Client: The target is a bacterial type-F conjugative transfer system protein with a TraW N-terminal domain.

Target sequence: MRRQLGALLLALVVWPASAKDLGTVGHLFPIAEPDLLGFIGQRLKTLRDSGELDRLQREAVARVKAHAVRPTPVAGLTPATKDRVYRYDPTFTVGETIRDMSGHVIARAGEKINPLDRVSYSETLYFIDGDSKVQMGWIRQQIKGGQNFKVILVKGNIHDTSIALDEPVYFDQYGTLTTKFGFEHTPVRITRDGRALRVEEVALK

Starting minibinder: MTLSDVIERLIEILKEHPKDGMGVDYDRLREIAREAKRTEGTGDVRPARKALDILKSHYHLFFDPDVFTIYPLLVAYVRENS

Computed backbone of the complex, before any changes:
Amino acid sequence: MRRQLGALLLALVVWPASAKDLGTVGHLFPIAEPDLLGFIGQRLKTLRDSGELDRLQREAVARVKAHAVRPTPVAGLTPATKDRVYRYDPTFTVGETIRDMSGHVIARAGEKINPLDRVSYSETLYFIDGDSKVQMGWIRQQIKGGQNFKVILVKGNIHDTSIALDEPVYFDQYGTLTTKFGFEHTPVRITRDGRALRVEEVALK
Amino acid sequence: MTLSDVIERLIEILKEHPKDGMGVDYDRLREIAREAKRTEGTGDVRPARKALDILKSHYHLFFDPDVFTIYPLLVAYVRENS
């Protein structure tokens, strides 16, 4: 299930801790061949002493930082040319019976659960193209005096947009939320509508 | 399964879906998991409450079924030990 795929995804780790992973390289091979261990150890020490490991680490951090500031744009999105509104039903089917730490059943396998029945969700999600002046104008009006929202980019510079809005700004990296909610045009506003989410693609002039 | 195990599982889930964990302070979650380990068996609810506070500041995570299965475990722990 997803937990098994999760282990496979850990093998494809893209987390910014790559520099920390490099720091654990010195324990790669506790093997019995002394000549090989000695050769590898000498090569690693030579790279470290020459400053090449420090340079390679700094270059890797710079690449990660640049990607973190302006991630790859979400594919398949275009500006909305007409208003579109639909409901998204977040109900899911429980895969494995869920028990609390005392063994009491919280939910049974096959049971359908709507998270909106279980939590007090009232946050507004905004999805915008941060490189669009029209969408930036729209989002400024949307969040003016507002509370309890998140601004999520599908394109643009996270840092510059956050400064321009004076708000925390997030990015839908890899289009995970775009795909989950099923919208195809920006900007988007998502709000709670009873037991569902109201997804609005908003046409701007 | 201990509270520390639940929090470590949450971290594991969020790393499998890095976009869903966008903005999550993983260092903070790891610190909370260590606190839960240190207080194992005492009934201390503070680590569970701290993990719940993090989830509440990232409500978009509640639409991921794997993340949502963690939420009631934390709530139940707090209720049972309060």

Consultant: All structures and binding outcomes here are computed predictions, not experimental measurements.

Client: What does F63->W do? In the binder's helix 4, F63 contacts the target's P90, L116, Y121 and L197, and its backbone hydrogen-bonds to K180.

Consultant: Predicted affinity is lower, so the start remains the working design. Tryptophan keeps those interactions and adds packing against target K180 and F181. The contacts don't explain the loss, though the larger ring may fit this hydrophobic pocket less comfortably.

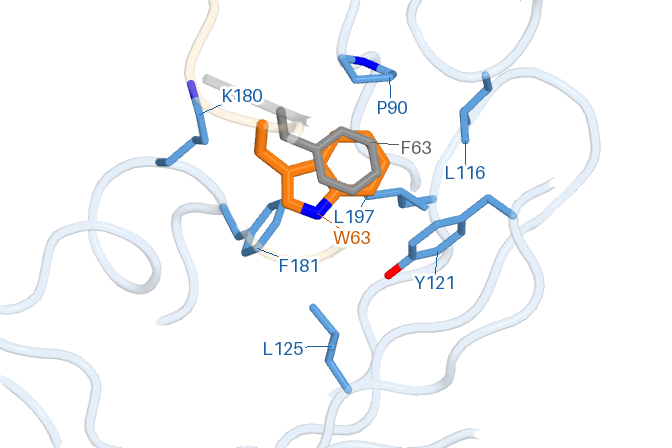
F63->W, with the old side chain gray, the new one orange, and target residues including P90, L116 and Y121 blue. Only one of the repeated predictions is pictured each time, with dashes for its possible hydrogen bonds; some don't hold up in repeat predictions, and the text doesn't count them.

Client: And F68->V, in helix 5? F68 lies against target F92, I113, P115 and R118.

Consultant: This mutation is predicted to diminish binding, and F68 stays. Valine reaches only target F92, the pose shifts, and binder Y71 loses target V119. A short side chain probably cannot span this patch.

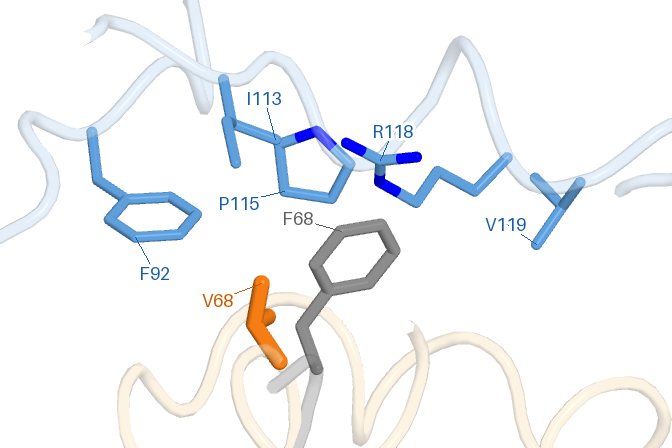
F68->V beside target F92, I113, P115 and R118.

Client: What about K19->G? This loop lysine has no steady contact with the target.

Consultant: Predicted affinity is higher, and G19 enters the working design. Its backbone hydrogen-bonds to the backbone of target Q173 and to T176, while binder D20 gains a salt bridge with target K180. Glycine's small size and flexibility probably let the loop approach more closely.

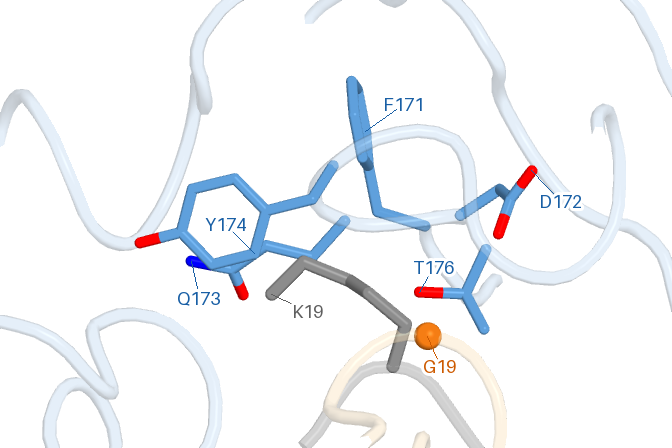
K19->G near target Q173, Y174 and T176.

Client: In the same loop, M22 touches target I152, Y170 and L177. How does M22->L fare?

Consultant: It is predicted to be neutral, so M22 stays. Leucine keeps target I152 and Y170, apparently enough hydrophobic contact, although it loses L177 and binder D20 loses its salt bridge.

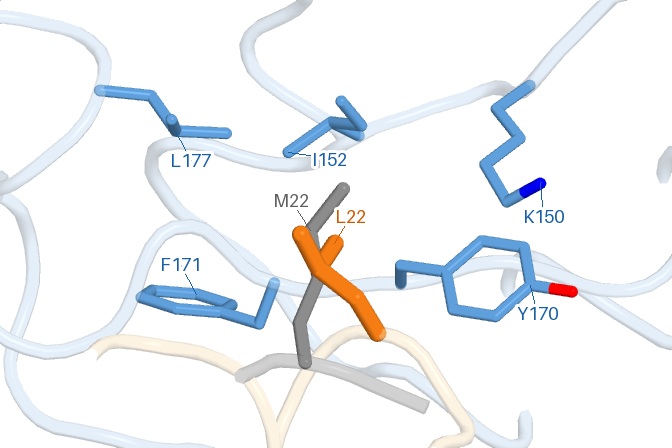
M22->L with target I152, Y170 and L177.

Client: What happens with S57->Q in helix 3? The serine's backbone hydrogen-bonds to target K150.

Consultant: Predicted affinity is about the same, and S57 is retained. Glutamine makes the same backbone bond, which presumably depends little on the side chain.

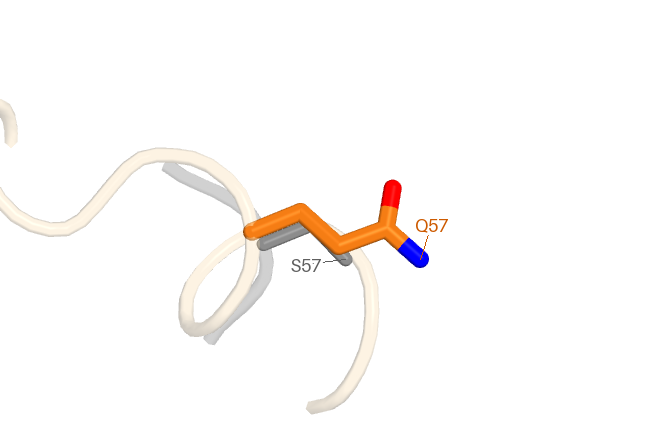
S57->Q, with no target residue near enough to draw.

Client: And Y59->K in helix 4? In the working design, Y59 rests against target Y121.

Consultant: The mutation is predicted to boost binding and is carried forward. Lysine still touches target Y121 and adds a hydrogen bond to the S120 backbone. The pose shifts too: binder P18 and D20 gain hydrogen bonds to target F171 and H159, respectively, while D20 loses its salt bridge. Lysine's long chain and amino tip may suit a site offering both a ring and a backbone oxygen, though the rearrangement could also contribute.

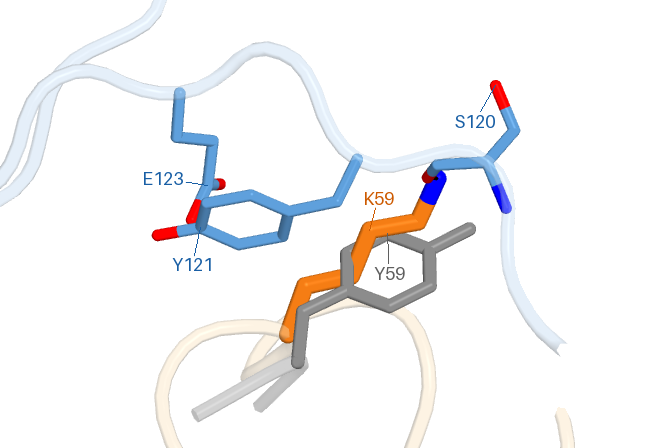
Y59->K beside target S120, Y121 and E123.

Client: Binder loop residue D20 now hydrogen-bonds to target H159 and S162 and, backbone to backbone, V169. What does D20->L do?

Consultant: It is predicted to be beneficial, so L20 joins the working design. Leucine gives up those bonds and only grazes target T176 and L177. Nearby, binder M22 regains target I152 and L177, and binder P18 trades its bond to target F171 for contact with Y174, while binder H17 and H60 lose some packing. The benefit may come from the loop resettling, or from removing a charge that is costly to bury.

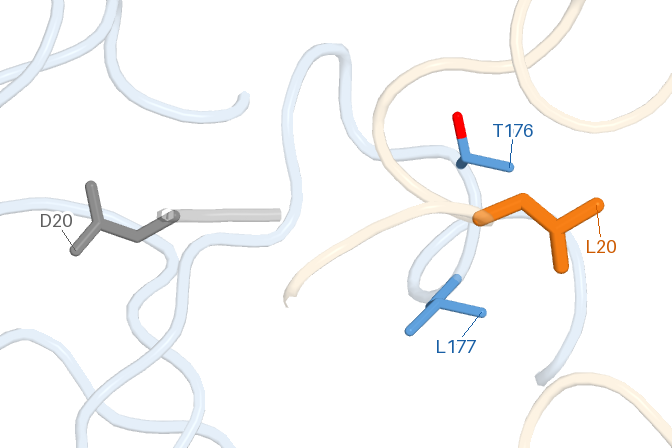
D20->L near target T176 and L177, with the old binder laid onto the new pose.

Client: How about F68->D? The binder's ring currently covers target F92, I113, P115, R118 and V119.

Consultant: Predicted affinity is far lower, and F68 is kept. Aspartate touches only target F92. Binder H60 also loses target L177, and binder D64 loses its salt bridge to target K180. As with valine, lost coverage is the likely cause, here probably compounded by a charge on a largely nonpolar patch.

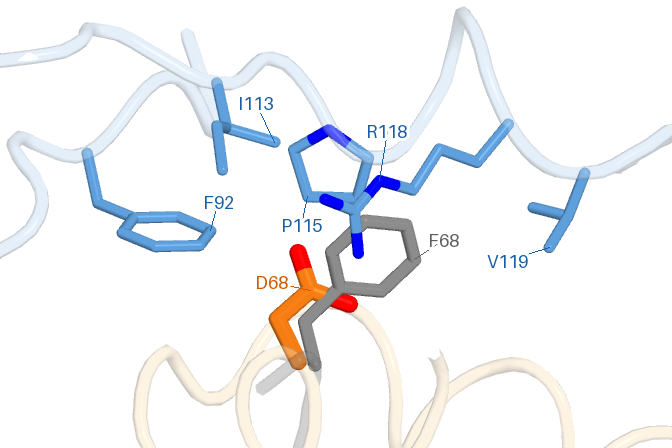
F68->D among target F92, I113, P115, R118 and V119.

Client: A76, in helix 5, sits against target D100. What about A76->S?

Consultant: Predicted binding hardly changes, so alanine stays. Serine keeps the contact and adds a hydrogen bond to target D100, which may merely replace bonds to water.

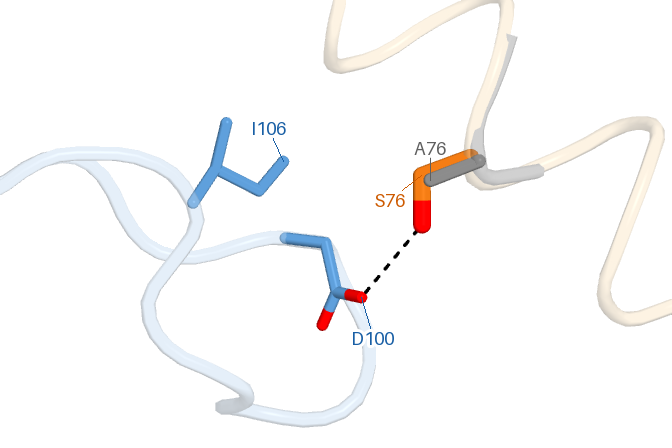
A76->S with target D100 and I106.

Client: And G19->L? The loop glycine shares a backbone hydrogen bond with target Q173.

Consultant: This is predicted to be strongly deleterious, and G19 remains. Leucine contacts target T176 and L177, but the backbone bond disappears. Binder M22 loses target I152 and L177, and binder H60 also loses L177. Since lysine too ranks below glycine, a bulky side chain here probably keeps the loop from seating.

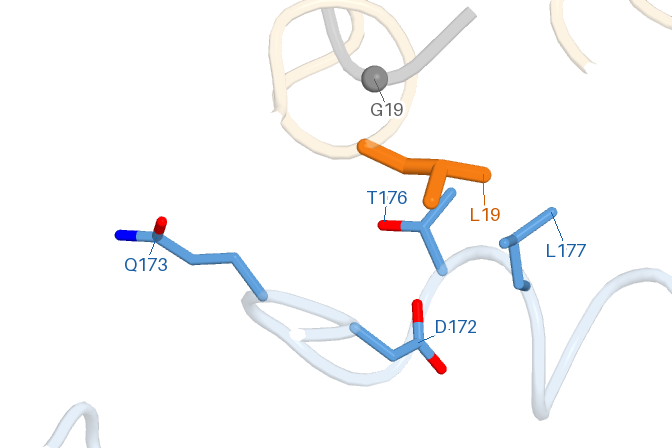
G19->L near target Q173, T176 and L177.

Client: What does M22->F do to the loop, where methionine meets target I152, Y170 and L177?

Consultant: The mutant has similar predicted affinity and is not adopted. Phenylalanine keeps those partners and adds target K150. Taken with leucine, this suggests that various sizeable hydrophobic residues serve about equally.

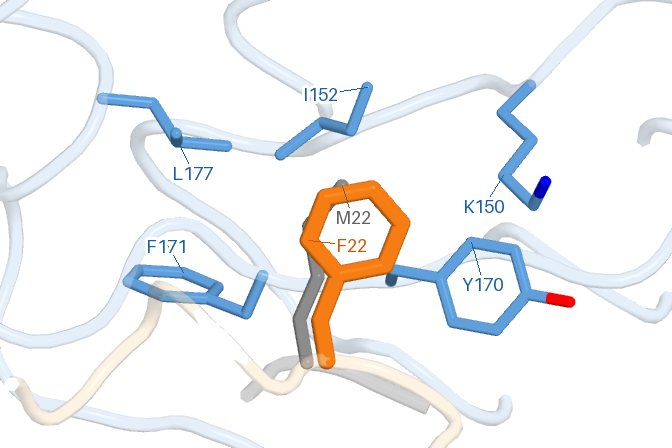
M22->F beside target K150, I152, Y170 and L177.

Client: How does F63->W fare in the current working design? F63 still contacts target P90, L116, Y121 and L197, with its backbone bonded to K180.

Consultant: It is predicted to diminish binding sharply, so F63 stays. Tryptophan adds packing with target P115, K180 and F181, but binder D64 loses its salt bridge to K180. Both tryptophan mutants suggest an overfilled pocket, where touching more residues need not mean fitting better.

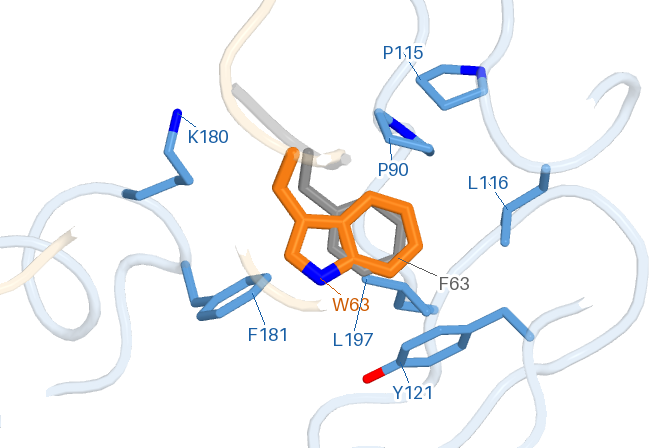
F63->W among target P90, P115, L116, K180 and F181.

Client: In helix 1, V6 touches target M101. What about V6->S?

Consultant: The predicted effect is neutral, and V6 is retained. Serine only brushes target M101, and binder L73 loses target D100, so these contacts seem to matter little.

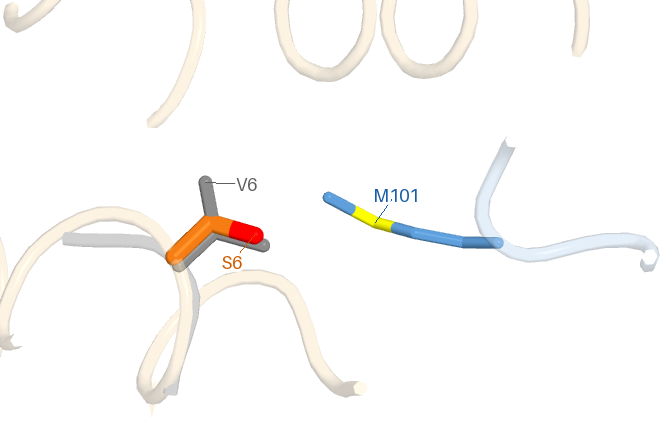
V6->S next to target M101.

Client: And L73->F in helix 5, where leucine lies against target I98 and D100?

Consultant: Predicted affinity holds about level, so L73 stays. Phenylalanine contacts target D100 and M101 but loses I98, while binder V6 loses M101. It looks like an even exchange.

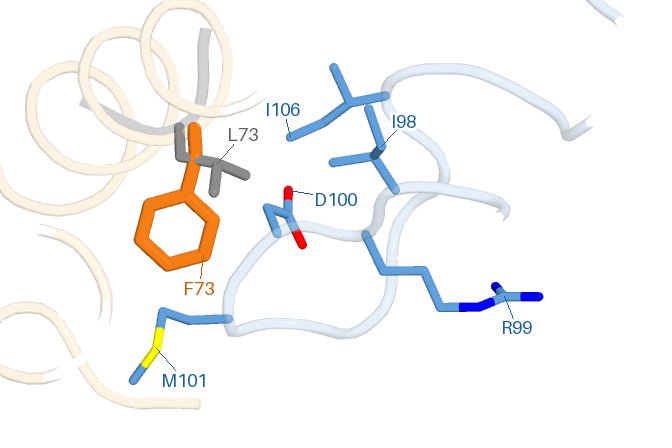
L73->F with target I98, D100 and M101.

Client: Its binder neighbor P72 touches target I106. What does P72->L do?

Consultant: Predicted affinity is higher, and the working design takes L72. Leucine still contacts target I106, which binder A76 now reaches too. Leucine may cover this nonpolar spot better, and replacing proline, which lacks a backbone amide hydrogen, may steady helix 5.

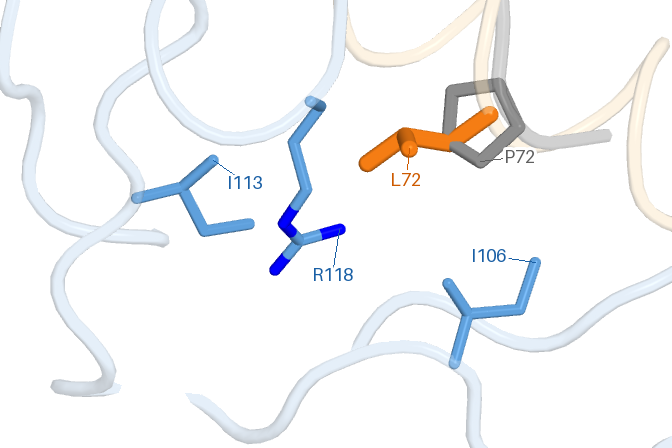
P72->L near target I106, I113 and R118.

Client: How about F62->Y? This helix 4 ring leans on target V119.

Consultant: It is predicted to be neutral, leaving F62 in place. Tyrosine makes the same contact, and its hydroxyl appears to add nothing.

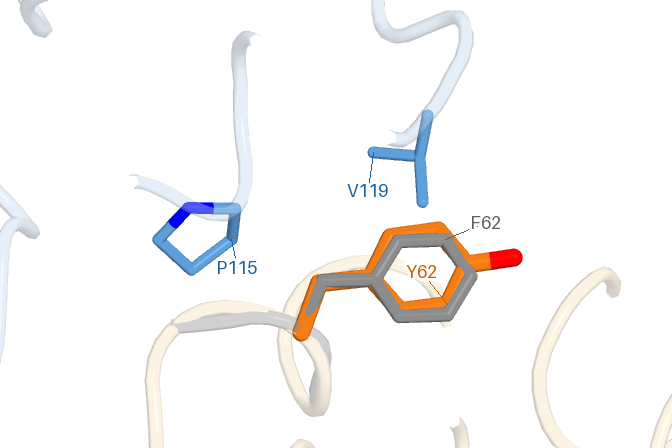
F62->Y beside target P115 and V119.

Client: And T69->L, in helix 5, where threonine contacts target I98?

Consultant: Predicted binding is essentially unchanged, so T69 stays. Leucine keeps target I98 and adds F92, but binder L3 and V6 lose target M101, and binder A76 loses target I106. The gain and losses may cancel.

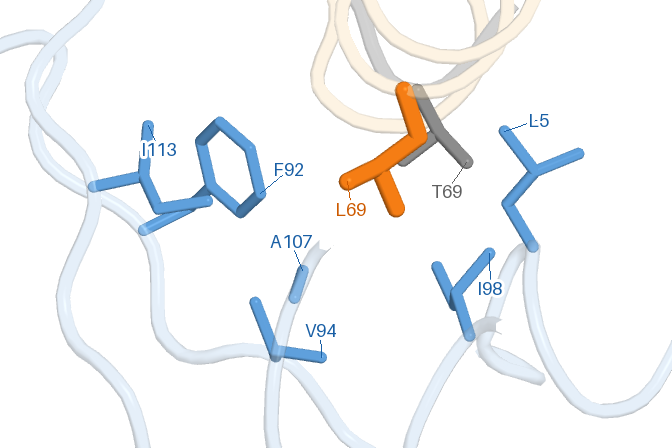
T69->L near target F92, V94 and I98, with the old binder laid onto the new pose.

Client: Which design ranks best overall?

Consultant: The one carrying K19->G, D20->L, Y59->K and P72->L. Its predicted affinity is far higher than the start's, and its interface is modelled with confidence.

Final sequence: MTLSDVIERLIEILKEHPGLGMGVDYDRLREIAREAKRTEGTGDVRPARKALDILKSHKHLFFDPDVFTIYLLLVAYVRENS

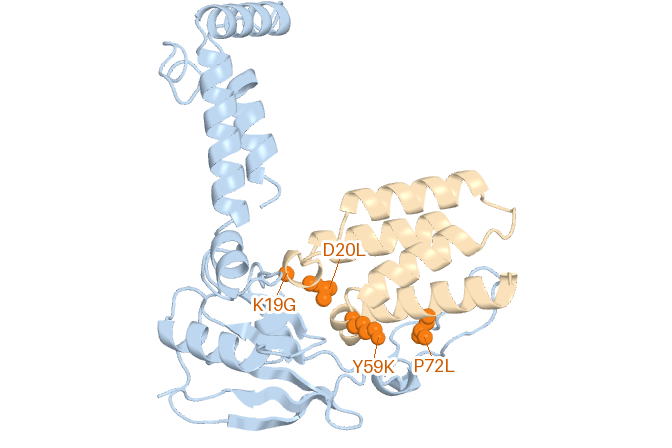
The whole final complex, with the target pale blue, the binder pale orange, and side chains that differ from the start as orange spheres.

Client: So what does this target want from a binder?

Consultant: The predictions favor phenylalanines at binder positions 63 and 68, which appear to carry the interface. The first fits among target P90, L116, Y121 and L197, and the second spans the patch around F92, I113 and P115. They also favor glycine at 19 and leucine over aspartate at 20 in the binder's loop, lysine at 59 to reach the backbone of target S120, and leucine over proline at 72, against target I106.

Binder position 22 accepts methionine, leucine or phenylalanine, and 62 accepts phenylalanine or tyrosine. The mutations at 6, 57, 69, 73 and 76 make little predicted difference, even where they add a contact or hydrogen bond. The predictions argue against tryptophan at 63, a small or acidic residue at 68, and a bulky side chain at 19.